# Sequence edits in a minibinder against an SCP2 domain

An arginine projects from a helix beside a patch of hydrophobic side chains and a short strand. Together they form the site on the target, an SCP2 domain-containing protein from Streptomycetaceae. The binder is a 74-residue minibinder with three helices. All structures and outcomes here are computed, and none comes from experiment.

Target sequence: MSLSSAHVTEAVAAAAEKSPEWRAAGATVRLVLTDLDTEVTLDAEGRPTTEEPAQVLRVSWSDLRDLTAGRRSFLRTVTSKRLSARGPVMQTFAVGQALATLSLDH

Starting design: SPPMSPRARRILAILQKAEREAREGEYFQEIVALADEDDDEEEDEEAQREKERDLEQAFDAMQRLLKEAEALNQ

This is the structural model for those sequences.
């Protein structure tokens, strides 16, 4: 059973909206979900936006779930080549730490 | 806090340089790859964990430096 693209992007946006770490990272982020062929661009408040992103992250939905569940750290997700990123490096790290805090129950 | 390994110190220096130069277009995975530049062979699990620990230490240290700099600009 798989989630629809709309459900997945809504879940990510809702989780980001509730994350103080996401807001503190302060970036507009495009999240490309490689196994679902979908993407969402979220501002620092977790709201969908058409702005040009400062960060573009590519990761599968399944690996994102592992990260948010605490099964793998952000740095290990990157070193194992499960996630790639474009953007200023220390902002990427802050966004990655924030990404790990998201509550993705469904 | 534990002393930084030579690898962690080198990574931190790379991060400081990138931040000082305000470089655009630098990619996270490119910085990570530079930390492994002398690795010509497959490594066991413990060696990989040590590299990841060194990376974490360096990024955490740089993040603390940025927070300190931000506080001084209040």
């Amino acid at each position: 059973m798989s989630l629809s693209s709309a459900h997945v992007t809504e879940a990510v946006a809702a989780a980001a909206e509730k994350s103080p770490e996401w807001r503190a990272a302060g970036a507009t982020v495009r999240l490309v979900l490689t196994d679902l062929d979908t993407e969402v661009t979220l501002d620092a408040e977790g709201r969908p936006t058409t702005e040009e992103p400062a960060q573009v992250l590519r990761v599968s939905w399944s690996d994102l779930r592992d990260l948010t569940a605490g099964r793998r750290s952000f740095l290990r997700t990157v070193t194992s080549k499960r996630l790639s990123a474009r953007g200023p490096v220390m902002q990427t790290f802050a966004v990655g730490q924030a990404l790990a805090t998201l509550s993705l129950d469904h | 806090s534990p002393p930084m390994s030579p690898r962690a110190r080198r990574i931190l220096a790379i991060l400081q340089k990138a931040e000082r130069e305000a470089r655009e277009g630098e990619y996270f995975q490119e910085i990570v790859a530079l930390a492994d530049e002398d690795d010509d062979e497959e490594e066991d699990e413990e060696a990989q964990r040590e590299k990841e620990r060194d990376l974490e230490q360096a990024f955490d240290a740089m993040q603390r430096l940025l927070k300190e700099a931000e506080a001084l600009n209040q």

The arginine is target R76, which faces binder helix 3. That helix also runs across target L75, M90 and F93, while helix 2 lies against target V78, V89 and the strand, and helix 1 reaches target M90. Each round edits the working design, meaning the best variant so far, and is compared with it.

Round 1. Y27S replaces a tyrosine in binder helix 2 that only grazes target V89. By the model, the variant is about as likely to bind, and the working design stands. Serine makes light contact with target A85 and V89, which suggests that the ring contributes little.

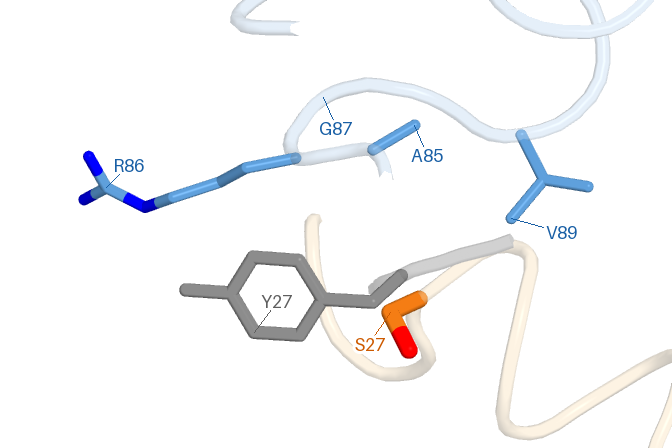
Y27S beside target A85, R86, G87 and V89, with the old side chain gray, the new one orange and target residues blue. Throughout, dashed lines are the polar contacts of just the one model drawn; the description keeps to bonds found in a majority of the models.

Round 2. E26D shortens a binder loop glutamate that has no consistent contact with the target. The predicted chance of binding is essentially unchanged, and the edit is set aside. Aspartate keeps the charge and merely brushes target A85 and R86, probably too lightly to matter.

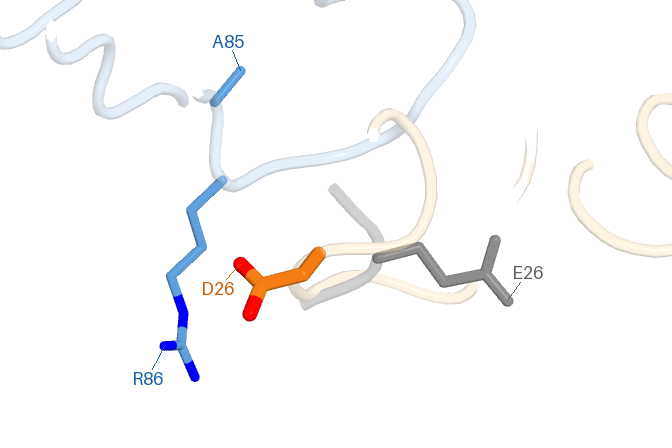
E26D near target A85 and R86, with the old binder laid onto the new pose.

Round 3. E19R, Y27A, F28H and Q29N come together. Binder E19 and Y27 graze target M90 and V89, respectively, while F28 nestles among target F74, V78, V89, T92 and F93. Binder Q29 rests on target S84 and hydrogen-bonds to the A85 backbone. The model finds this variant far less likely to bind, and it is dropped. It cannot be placed reliably, so its contacts are unknown. A polar histidine in a hydrophobic cluster is a plausible cause, although no edit is isolated.

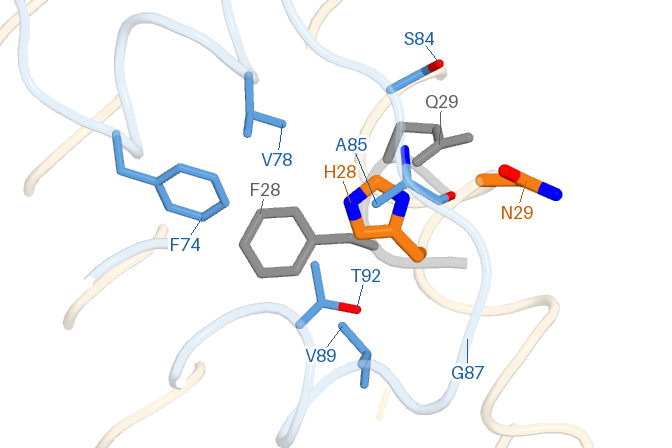
F28H and Q29N with target F74, V78, S84, A85, G87, V89 and T92.

Round 4. I31L alters a helix 2 isoleucine that sits against target V89. Binding becomes less likely in the model, so isoleucine stays. Leucine scarcely reaches V89, and binder E52 loses its packing against target R76, though a few contacts form elsewhere. The two residues are equal in size, so the position of the branch probably matters.

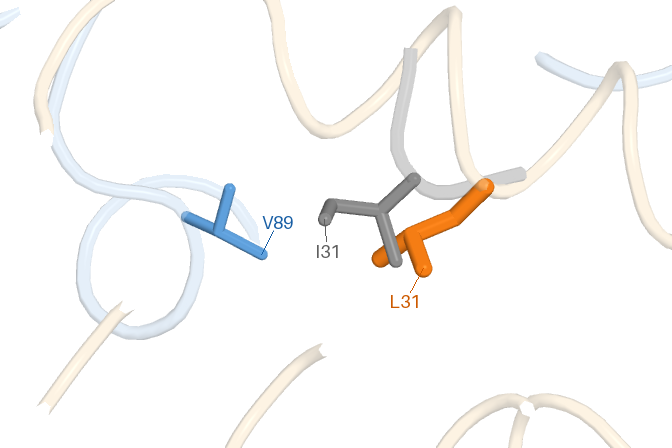
I31L beside target V89.

Round 5. L66W puts tryptophan in place of a helix 3 leucine that lies against target M90. The result is less likely to bind, by the model, and is not kept. Tryptophan meets the same methionine, so the contacts do not explain the decline.

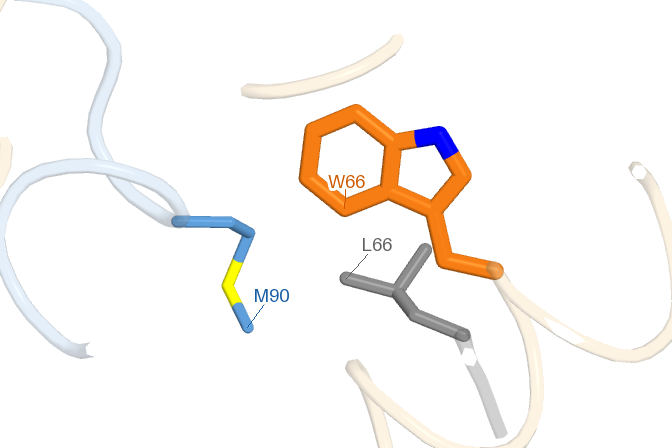
L66W beside target M90.

Round 6. Y27D is paired with L66W, changing the tyrosine that skims target V89 and the leucine beside target M90. The model rates the pair less likely to bind, and neither edit is retained. Binder D27 gains a salt bridge to target R86 and a hydrogen bond to the G87 backbone, while W66 stays against M90. These polar contacts apparently fail to offset the cost that the tryptophan shows alone.

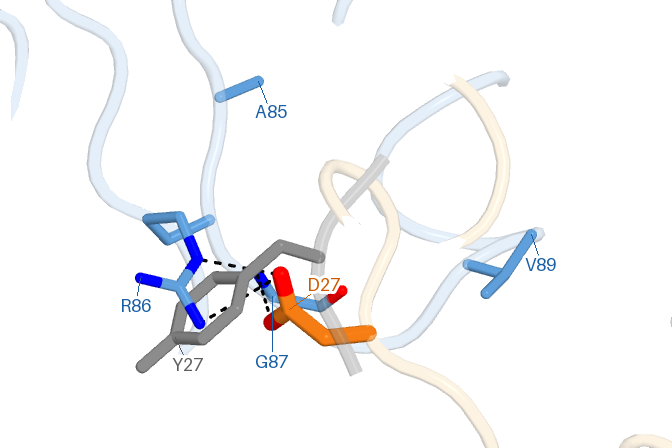
Y27D with target A85, R86, G87 and V89.

Round 7. E26D and Q29N shorten the free loop glutamate and the glutamine that meets target S84 and A85. Predicted binding is about as likely as before, leaving the working design in place. Binder D26 has no lasting contact, while N29 rests on target S84 and hydrogen-bonds to the backbones of L83 and A85. Either amide seems able to engage this strand.

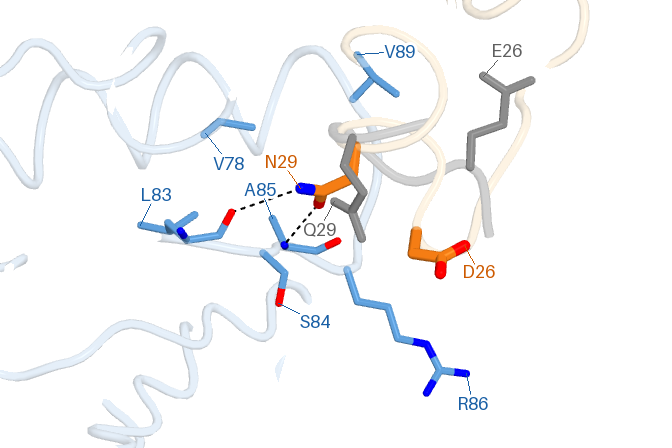
Q29N and E26D with target V78, L83, S84, A85, R86 and V89.

Round 8. E19Y and E52D change two binder glutamates. E19 grazes target M90, and E52, in helix 3, lies along target R76 and hydrogen-bonds to T79. By the model, the variant is less likely to bind, and it is discarded. Y19 finds no stable partner, while D52 forms a salt bridge with R76 but loses the packing and the T79 bond. Reach may therefore matter alongside charge, though the two edits cannot be separated.

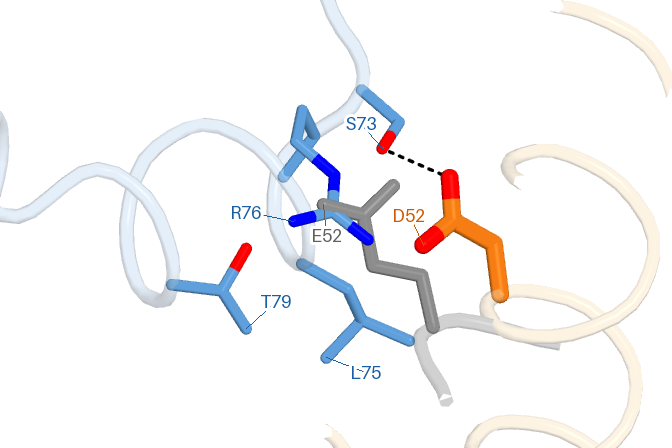
E52D with target S73, L75, R76 and T79.

Round 9. Q63G removes a helix 3 side chain that touches target F93 and hydrogen-bonds to Q97. The modelled likelihood of binding holds roughly level, and glutamine remains. Glycine only brushes target M90, while binder E52 gains a hydrogen bond to target S73. The glutamine's contacts appear dispensable.

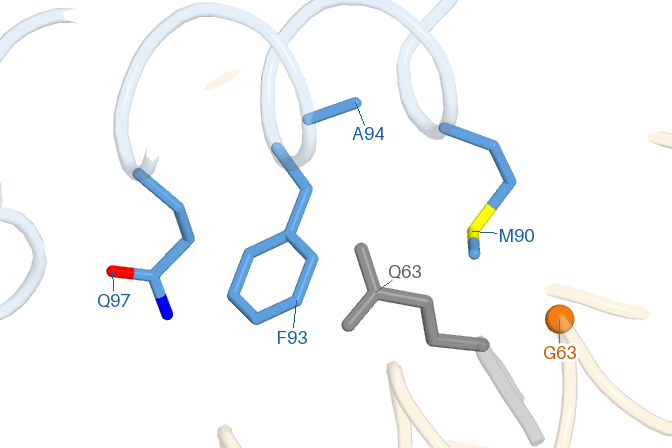
Q63G with target M90, F93, A94 and Q97.

Round 10. E52K reverses the charge of the binder glutamate that meets target R76 and T79. Binding is far less likely by the model, and the edit is rejected. No dependable arrangement of the complex emerges. Repulsion between lysine and R76 is a reasonable inference, together with the loss of the glutamate's own contacts.

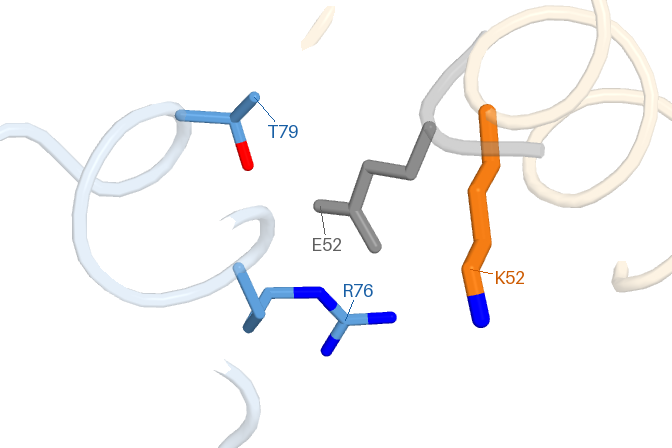
E52K with target R76 and T79.

Round 11. Y27A, D36N, D44S and E56Q are made at once. Binder Y27 skims target V89, D36 in helix 2 and D44 in a loop lack regular contacts, and E56 in helix 3 leans on target L75. The combination is more likely to bind, by the model, and becomes the working design. A27 settles against V89, N36 hydrogen-bonds to the target T79 backbone, S44 stays free and Q56 keeps L75. Elsewhere, binder E52 gains a bond to target S73, while some packing is lost, including that of binder F28 against target F93. The new backbone bond or the removal of three negative charges may help, but no single edit can be credited.

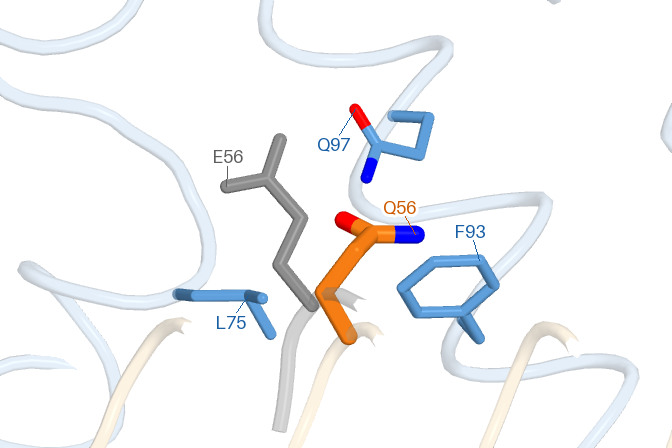
E56Q with target L75, F93 and Q97.

Round 12. Q29N, R53Q, M62Q and Q63E follow. In the working design, Q29 only grazes target A85, R53 has no settled contact, and M62 and Q63 both touch target M90. The model judges the variant about equally likely to bind, and it is not adopted. N29 engages target S84 and the A85 backbone, Q53 stays free, Q62 retains M90 and E63 brushes M90 and F93. These positions seem tolerant, although gains and losses could be cancelling.

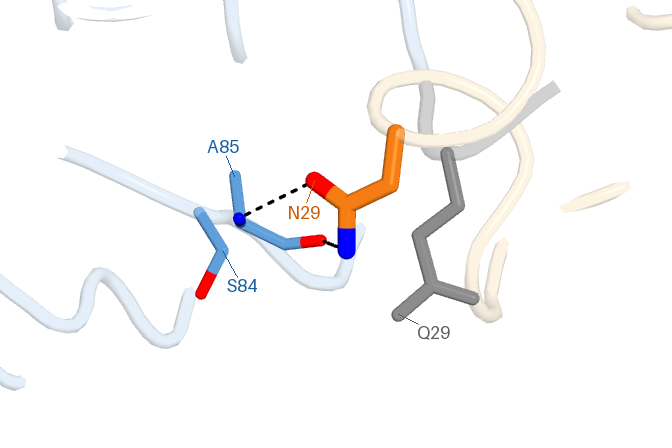
Q29N beside target S84 and A85.

Round 13. F28L exchanges the helix 2 phenylalanine, now against target V78, A85, V89 and T92, for leucine. This makes binding more likely in the model, and the edit is carried forward. Leucine keeps all of those partners except T92, while binder E24 and V32 gain contacts with target G87 and K81, respectively. A smaller side chain that is still hydrophobic may let its neighbours settle closer.

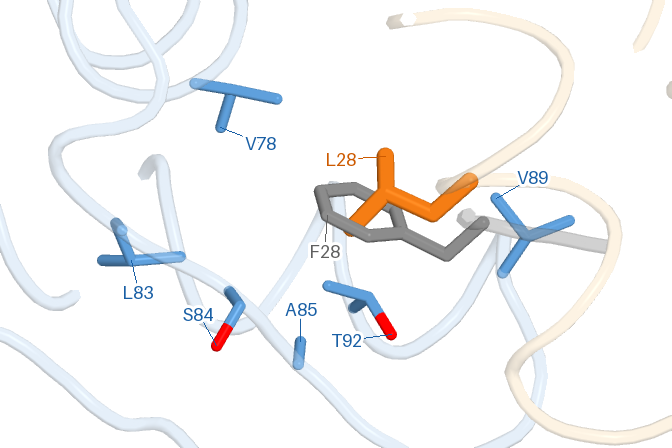
F28L with target V78, L83, S84, A85, V89 and T92.

Round 14. I14H in helix 1 and R23G in the following loop replace binder residues with no sustained target contact. By the model, the pair is more likely to bind, and both enter the working design. H14 remains free, and G23 lightly touches target G87 and P88. Binder Q29, K51 and L66 gain packing against target S84, T79 and M90, respectively, while E24 and L28 lose some. Glycine may allow the loop to adjust, but its effect is not separated from that of histidine.

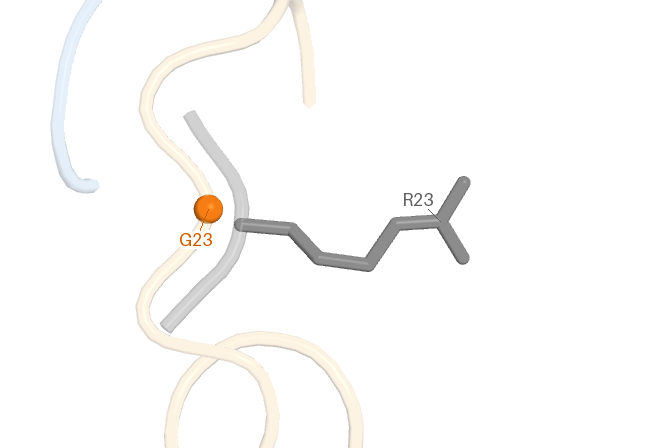
R23G, with no target residue close enough to be drawn.

Round 15. E19L, E26F, Q29M and Q48Y replace four polar binder residues. E19 lies against target M90, E26 grazes A85, Q29 touches S84 and bonds to the A85 backbone, and Q48 rests on R76. The variant is far less likely to bind in the model and is abandoned. L19 and M29 keep their packing partners, F26 forms a backbone hydrogen bond with target V89, and Y48 meets target R76 and S80. Methionine cannot supply the amide's bond to A85, which may contribute, but the contacts do not fully explain so large a fall.

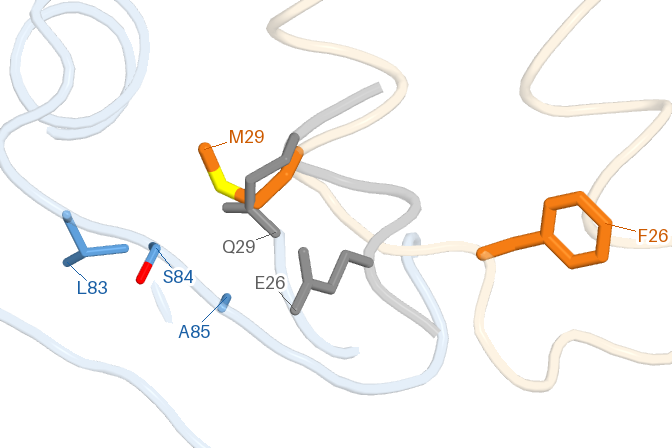
Q29M and E26F with target L83, S84 and A85.

Round 16. E52S changes the binder glutamate that now hydrogen-bonds to target S73 and lies along R76 in a salt bridge. The model makes binding far less likely, so glutamate is retained. Serine has only glancing contact with target L75, R76 and T79. Taken with the aspartate and lysine variants, this suggests that the position needs both length and negative charge.

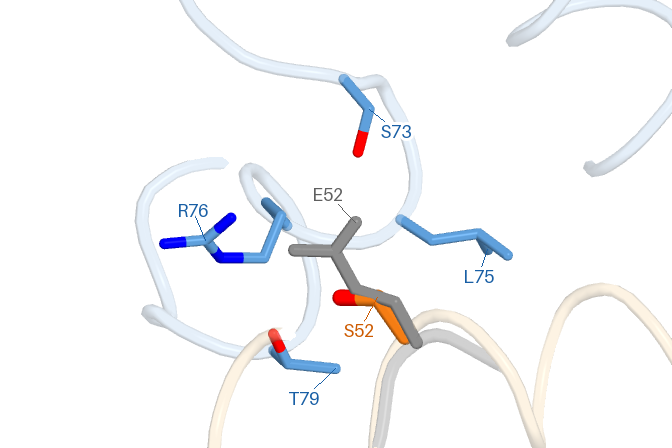
E52S with target S73, L75, R76 and T79.

The best design overall is that of round 14, which carries I14H, R23G, Y27A, F28L, D36N, D44S and E56Q. By the model it is far more likely to bind than the start, and its interface is predicted with confidence.

Final design: SPPMSPRARRILAHLQKAEREAGEGEALQEIVALANEDDDEEESEEAQREKERDLQQAFDAMQRLLKEAEALNQ

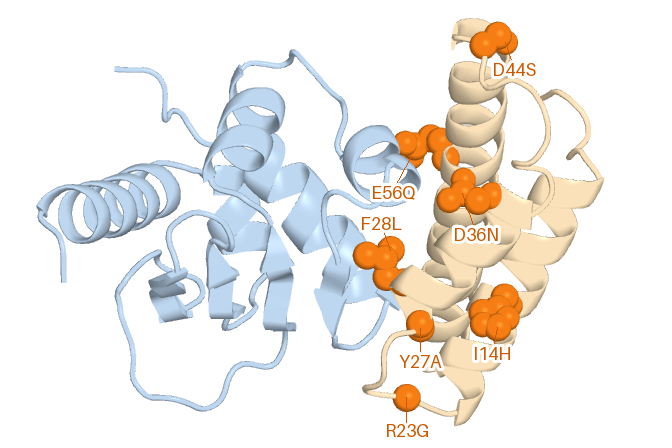
The whole final complex, with the target pale blue, the binder pale orange and side chains that differ from the start as orange spheres.

Against this target, the predictions favor a glutamate at binder position 52 to reach target R76 and S73, with binder E45 and Q48 also meeting the arginine. Over target V78 and V89 they favor a compact hydrophobic residue at position 28, with leucine preferred to phenylalanine. Amides at positions 29 and 36 suit the backbone of target A85 and T79, although neither is tested alone. Binder L15, L55, F59, M62 and L66 cover the hydrophobic surface formed by target L75, V89, M90 and F93, while positions 27 and 63 tolerate small residues.

The predictions disfavor lysine or serine at binder position 52, leucine in place of isoleucine at 31, and tryptophan at 66. Histidine at 28, methionine at 29 and aspartate at 52 also warrant caution, though the evidence against them comes only from combined edits.